# Fitting an antibody to ribonuclease VapC

The site on the bacterial ribonuclease VapC posed a problem of mixed chemistry. Acidic and basic side chains lay among hydrophobic ones, so a binder had to cover nonpolar surface without burying charges unpaired.

The target sequence was: MDAFDADVLIYAAVPGHPLGSPVRALLAASEPGVPAGIGSTLLLPELLIKPVRTENVGEVQQLTALVARLDLLPCDAATARLAVALGARYALRAADAVHLATAVHARAERFVTNNRKDFPETIGEIAITYPDRLSPPS

The starting antibody Fv was: VH: EVQLVQSGAEVKKPGASVKVSCKASGYTFTNHAIHWVRQAPGQGLEWIGGIRPVVGQTFYRRKFQGRVTMTADTSTSTVYMELSSLRSEDTAVYYCARSLNYRDPRGYWGQGTLVTVSS VL: DVQVTQSPSSLSASVGDRVTITCRSSESVNFLTPNIYFSWYLHKPGKAPQLLIYEASKRASGVPDRFSGSGSGTDFTLTISSLQPEDFATYYCQQEKFNRWTFGQGTKVEIK

Predicted starting complex, target first:
């Protein structure tokens, strides 16, 4: 089960983006009615505030369609406490800590992000995977 | 239905290696980690380690680090556990077990594989 | 590494008895580590272990309601409210912290 950071979904929403193509392929590979993966409900404000404010209707539609492929999990009290622990351990900003904690708390196998600086592969609680390391689906 | 089917019993001499397979079916193989647990005669359950098939990442109990290797073949939905430099105390029944997650919290175990290490 | 101490190591009981088995983890759950998963397994010779309880208190599918789990922090309990003939087995607690599993040493429940 895959969990997604906001940055890779932004890439997936940009037509022709070289890091977006493998993410779009991953999101498209799941069966109808089965979520392609998970993410935090925080993805909604993080992805959508700017395109809504700037009236970019096309970007809103594309991001909404991508997020609809995911099962979005709330930042409940347990996830928030885990976010404190992970954020302190790995020096993460609050939003990044919430995304990682959501993935770990749900027991996802892989966290897909392009934020190499804040999410190095040395994070041991979950497998960190960058979009340039994703294989196209068969 | 979810099934984990393990390879058959093995008899080995001290110093040899053994490779046990665990074939998964009935679910999306990359959605769960696979763990290995053993039980020596008269002993309790002992965790050996596990693997994330989606990326091939492994995590081993410190006691087994350097002697155990786990691999996954996504094309056959099969996990392998290889234990090297066998000793008589490695005689045990070896189980594979699927991890739980929020979507599927059910416990599935293989039938077990007896490995006997004797001179 | 986490250590999990299970007690008793064995007990004798009769059909209909209430049985209580306890486990203690060497690592305390504090408010920053609420995601330690605690499970209970039943194990009979020649069979794979069977999950009874997950997340400390949730019964696995098909497990009778006479089995219950409770606990928090470092202390966890399995209770069998009325022991049945099929319940004579060895019971293990198991802690998962992220991807790492730790089993208690087991409790053998024998017929009196």

All structures and binding effects were computational predictions, and none was measured. Antibody residues carry the prefix HC (heavy chain) or LC (light chain) and are numbered sequentially along each chain. Each candidate was compared with the working design, the best found up to that point.

## 1. HC L100I

With HC L100I, predicted binding was stronger than in the starting design. The leucine in CDR-H3 had only grazed target R107, whereas isoleucine packed against it, and HC R103 gained a salt bridge to target D71. Branching closer to the backbone probably improved the fit. The mutation was kept.

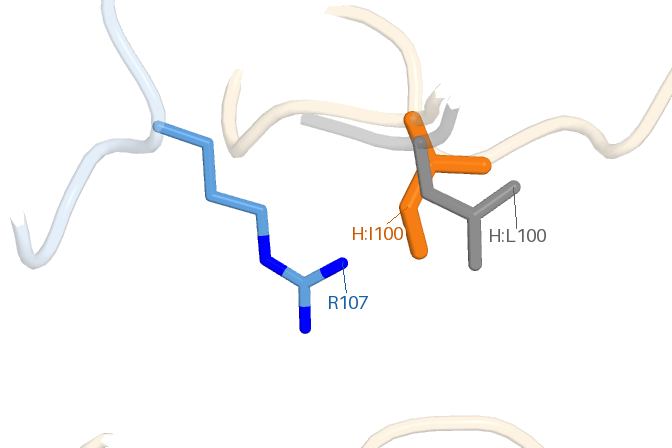
HC L100I is shown with the old side chain in gray, the new one in orange and target R107 in blue. Only one of the repeated predictions is pictured each time, with dashes for its possible hydrogen bonds; a bond that most other predictions lack is treated as absent in the text.

## 2. HC R52E, HC S99G and LC N35S

This candidate was compared with the working design, and its predicted binding was judged far worse. HC R52 in CDR-H2 had formed a salt bridge with target E109, HC S99 had brushed the same glutamate, and LC N35 had rested on target L82. The new complex could not be modelled reliably. Repulsion between glutamates was a plausible cause, although the mutations were not separated, and all were discarded.

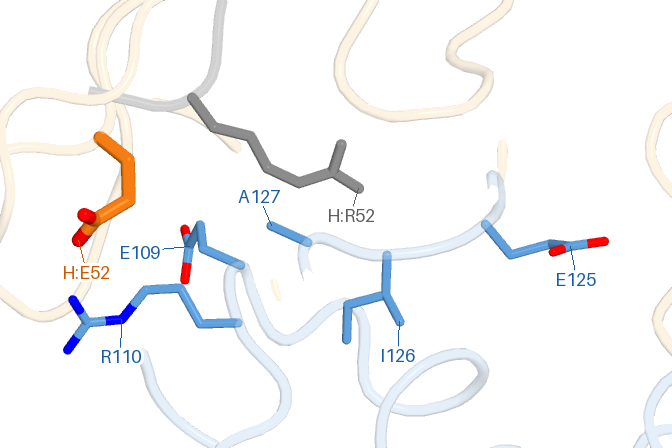
HC R52E is shown with target E109, R110 and E125.

## 3. LC Y37F

With LC Y37F, engagement with the target was predicted to intensify. This CDR-L1 tyrosine had packed against target R107, and phenylalanine reached target L82 and V104 as well. Removing the hydroxyl probably suited these nonpolar neighbors. LC I36, LC F98 and LC N99 gained contacts, while LC P34 lost its packing against target R81. The mutation joined the working design.

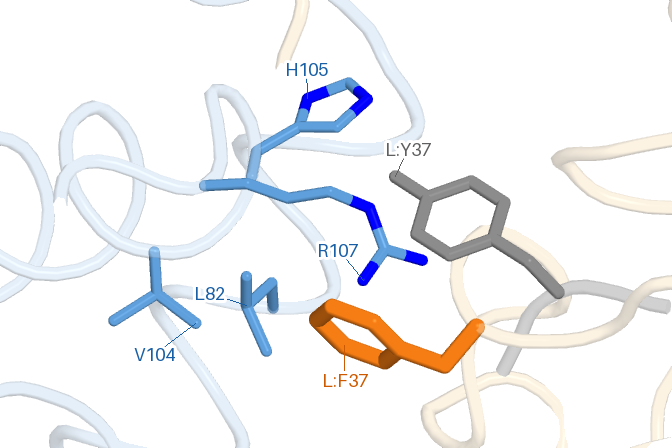
LC Y37F is shown with target L82, V104, H105 and R107.

## 4. HC N31Y, HC Q57I and LC I36Y

Versus the working design, this combination was predicted to bind far worse. HC N31 had hydrogen-bonded to target M1, HC Q57 had skimmed target A127, and LC I36 had contacted target H105 and R107. No trustworthy placement emerged to show which mutation was responsible, and the set was dropped.

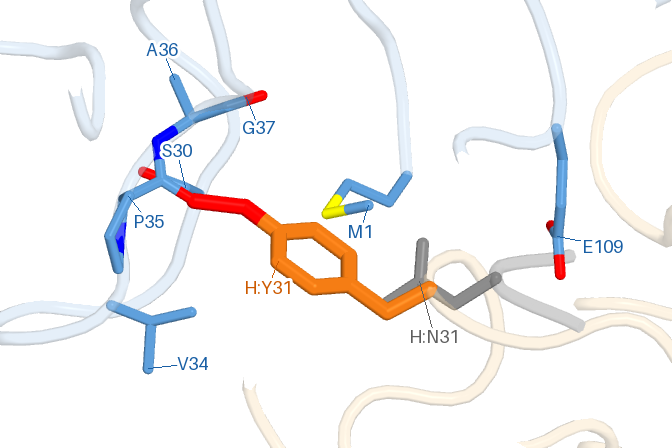
HC N31Y is shown with target M1, V34, P35 and E109.

## 5. HC I100G

HC I100G decreased the antibody's predicted affinity. Glycine traded packing against target R107 for a backbone hydrogen bond to it, and the light chain's contacts rearranged. Lost bulk and a more flexible loop may have outweighed the new bond. Isoleucine stayed.

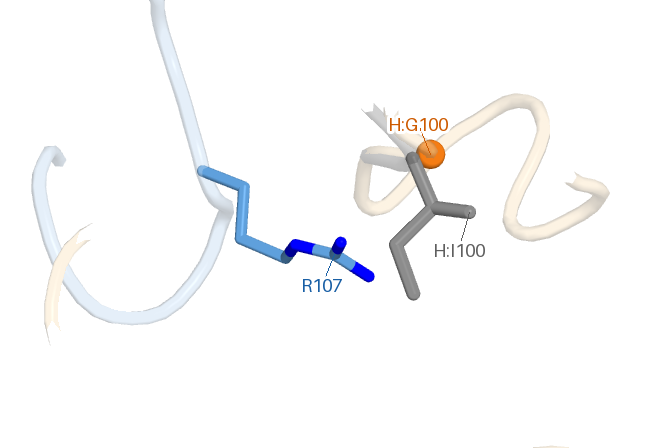
HC I100G is shown beside target R107.

## 6. HC N31M

The HC N31M candidate showed reduced binding in the model. In CDR-H1, methionine preserved the packing and backbone pairing with target M1 but lacked asparagine's side-chain hydrogen bond to that residue. The salt bridge from HC R103 to target D71 also disappeared. With no new contacts to compensate, either loss may have mattered. Asparagine was retained.

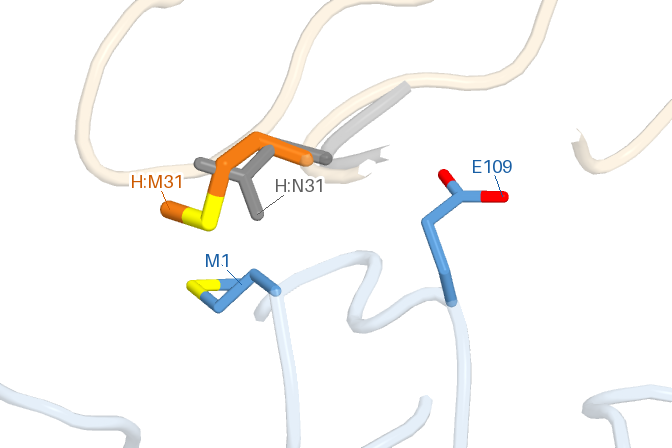
HC N31M is shown with target M1 and E109.

## 7. HC Y102V, LC F31E and LC F98W

In this candidate, predicted binding was far weaker than in the working design. HC Y102 had lain against target M1, I38 and L73 and hydrogen-bonded to target D71 and A106. LC F98 had packed against target R89 and E125, while LC F31 had scarcely reached target R81. Valine probably could not replace the tyrosine's ring and hydroxyl, but the new arrangement was uncertain and no mutation was isolated. None was kept.

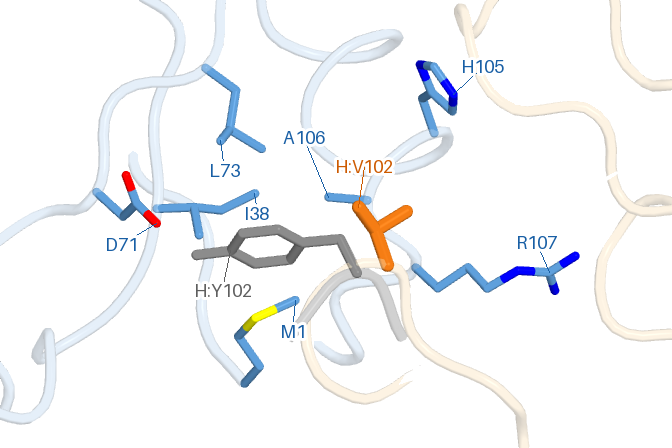
HC Y102V, laid onto the earlier design's pose, is shown with target M1, I38, D71, L73 and A106.

## 8. HC T30K, HC V55E and HC Y102M

Set against the working design, this candidate's computed binding was judged far worse. HC T30 had made only light contact with target M1 and E109, as had HC V55 with target R110, A127 and T129. Losing the well-connected HC Y102 was again suspect, but without a dependable structure the new charges could not be cleared of blame. The set was discarded.

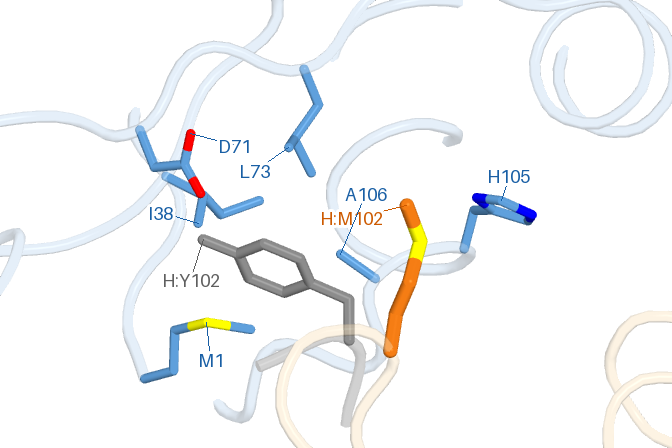
HC Y102M is shown with target M1, I38, D71 and L73.

## 9. HC R52F

With HC R52F, engagement was predicted to fade sharply. Arginine had supplied a salt bridge to target E109 and a hydrogen bond to the backbone of target E125. Phenylalanine could offer neither, which probably explained why no convincing complex emerged. Arginine stayed.

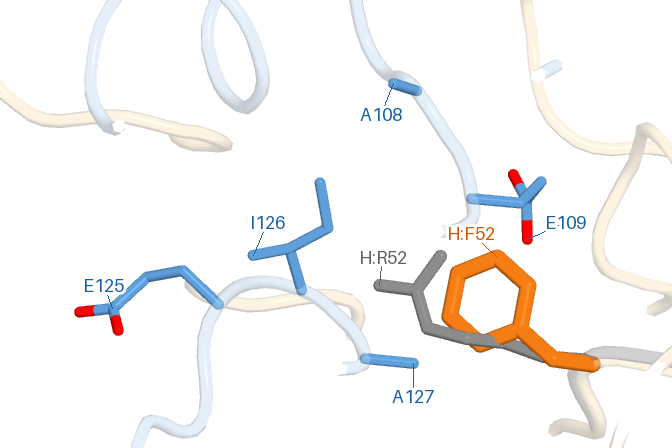
HC R52F, laid onto the earlier design's pose, is shown with target E109, E125 and I126.

## 10. HC H32R

Versus the working design, HC H32R was predicted to bind far worse. The histidine had only grazed target E109, and the mutant could not be placed with confidence, so contacts did not explain the loss. A nearby glutamate was evidently no guarantee that arginine would help. The mutation was dropped.

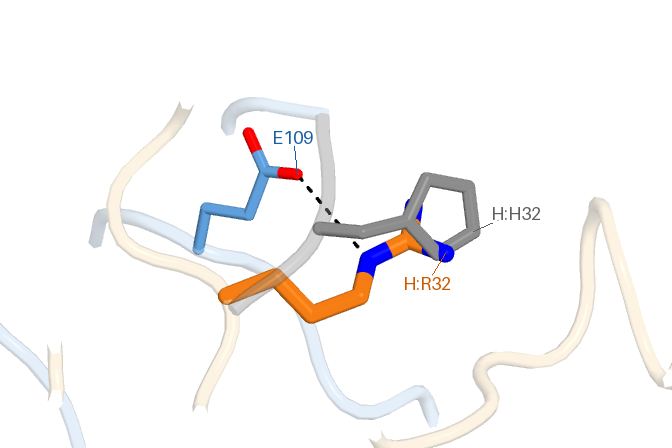
HC H32R is shown beside target E109.

## 11. HC R52G

HC R52G greatly decreased predicted affinity. The salt bridge to target E109 and the hydrogen bond to target E125 vanished, and HC N31 and HC A33 lost hydrogen bonds too. New backbone bonds from HC V54 and HC V55 to target E109 did not compensate. Since both a ring and glycine fared badly here, arginine's charge and hydrogen bonding probably mattered beyond its bulk. It was retained.

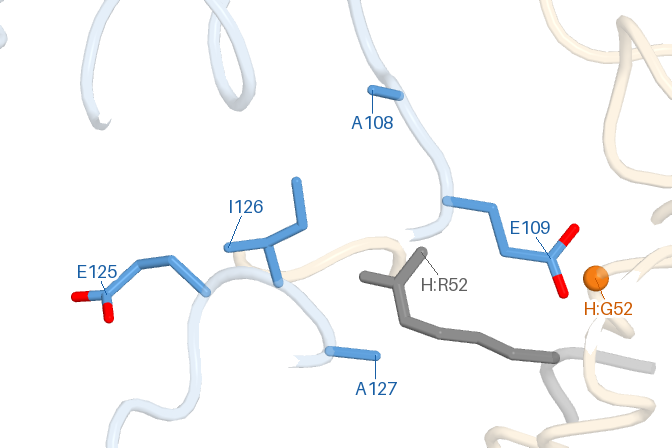
HC R52G is shown with target E109, E125 and I126.

## 12. HC S99Y, HC P105K and LC N30D

This candidate showed improved binding in the model. Where HC S99 had brushed target E109, tyrosine packed against target R107. The other mutated positions made no lasting target contact before or after. LC E55 gained a hydrogen bond to target H105, while HC I100 lost its packing against target R107 and HC N101 against target M1. The tyrosine may have helped, but credit belonged to the set, which was carried forward whole.

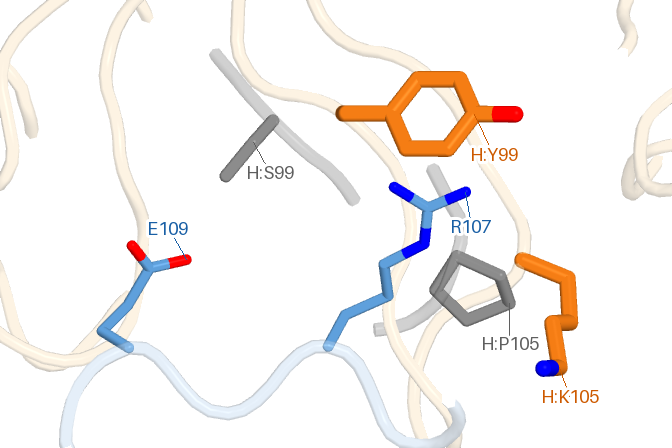
HC S99Y and HC P105K are shown with target R107 and E109.

## 13. HC Q57Y

With HC Q57Y, predicted binding was weaker than in the new working design. The CDR-H2 glutamine had just reached target A127, and tyrosine found no stable partner. So small a change in contacts left the decline unexplained. Glutamine stayed.

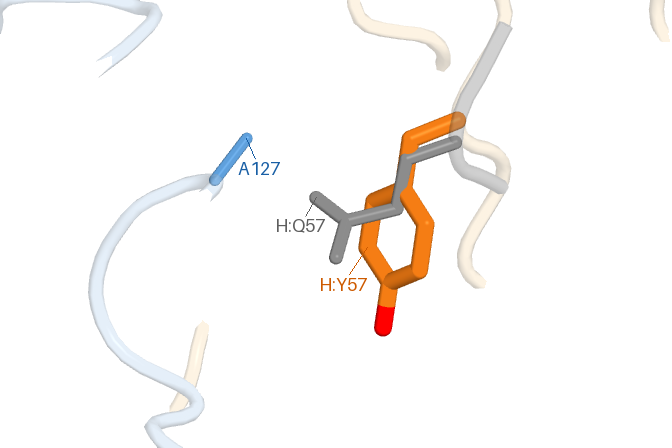
HC Q57Y is shown with target A127.

## 14. HC R103Y

When HC R103Y was compared with the working design, its predicted binding was judged about equivalent. Arginine had packed against target P35 and formed a salt bridge with target D71. Tyrosine instead lay against target M1 and I38 and hydrogen-bonded to target D71, while HC Y102 lost its contacts with the latter two. The adjacent tyrosines apparently competed for the same partners, and the mutation was not adopted.

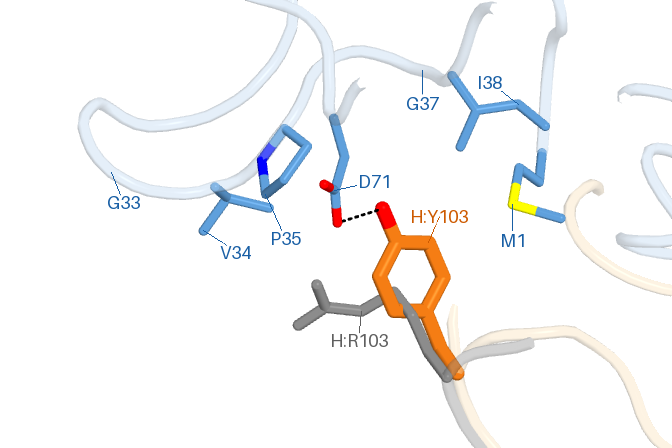
HC R103Y is shown with target M1, P35, I38 and D71.

## 15. HC N31Y

With HC N31Y alone, engagement was predicted to remain roughly steady. Tyrosine lost the side-chain hydrogen bond to target M1 but added packing against target V34 and a hydrogen bond to the backbone of target P35. These gains may have supplied the compensation that methionine lacked, although the working design had changed in between. The mutation was not kept.

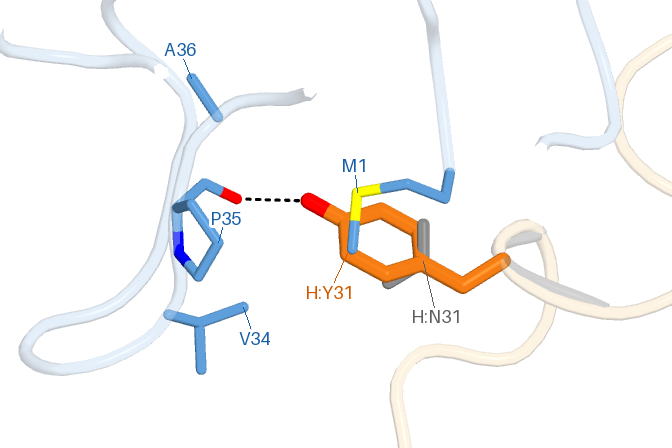
HC N31Y is shown with target M1, V34, P35 and A36.

## 16. HC N31W

Versus the working design, HC N31W was predicted to bind about equally well. Tryptophan also gave up the side-chain bond to target M1, kept the backbone pairing, and spread onto target V34 and P35. HC R52 and LC I36 gained packing too. Added surface again seemed only to offset the lost bond, and asparagine remained.

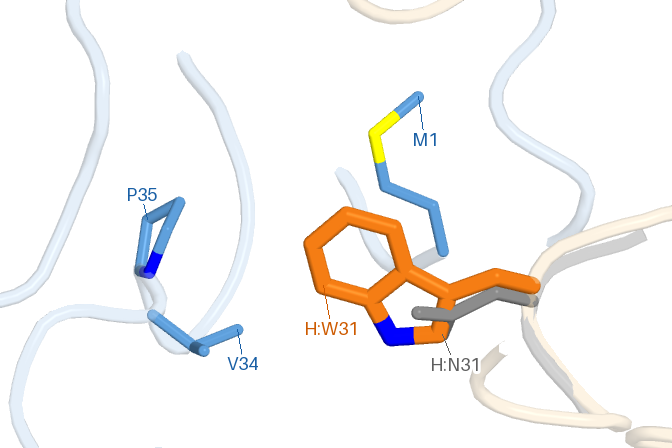
HC N31W is shown with target M1, V34 and P35.

## The final design and the target's preferences

Candidate 12 was the best overall and was predicted, with a confidently modelled interface, to bind far better than the start. It carried HC S99Y, HC L100I, HC P105K, LC N30D and LC Y37F.

Its sequence was: VH: EVQLVQSGAEVKKPGASVKVSCKASGYTFTNHAIHWVRQAPGQGLEWIGGIRPVVGQTFYRRKFQGRVTMTADTSTSTVYMELSSLRSEDTAVYYCARYINYRDKRGYWGQGTLVTVSS VL: DVQVTQSPSSLSASVGDRVTITCRSSESVDFLTPNIFFSWYLHKPGKAPQLLIYEASKRASGVPDRFSGSGSGTDFTLTISSLQPEDFATYYCQQEKFNRWTFGQGTKVEIK

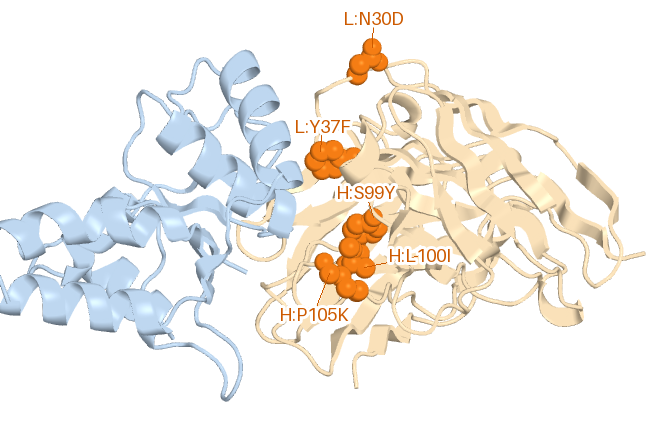
The final complex is shown with the target in pale blue, the binder in pale orange and the side chains that differ from the start as orange spheres.

The predictions favored arginine at HC 52, paired with target E109, and phenylalanine at LC 37, against target L82 and V104. Around target R107, the favored design combined packing from HC Y99 and LC F37 with a salt bridge from LC E96, and isoleucine was preferred at HC 100. Tyrosine at HC 102 appeared to suit the nonpolar patch beside target D71, though it was replaced only in combinations. HC 31 accepted asparagine or a large aromatic residue beside target M1, and HC 103 accepted arginine or tyrosine.

The predictions disfavored every tested replacement of HC R52, along with methionine at HC 31, arginine at HC 32, tyrosine at HC 57 and glycine at HC 100. Overall, they favored preserving the charge pair at target E109 while refining the packing around target R107.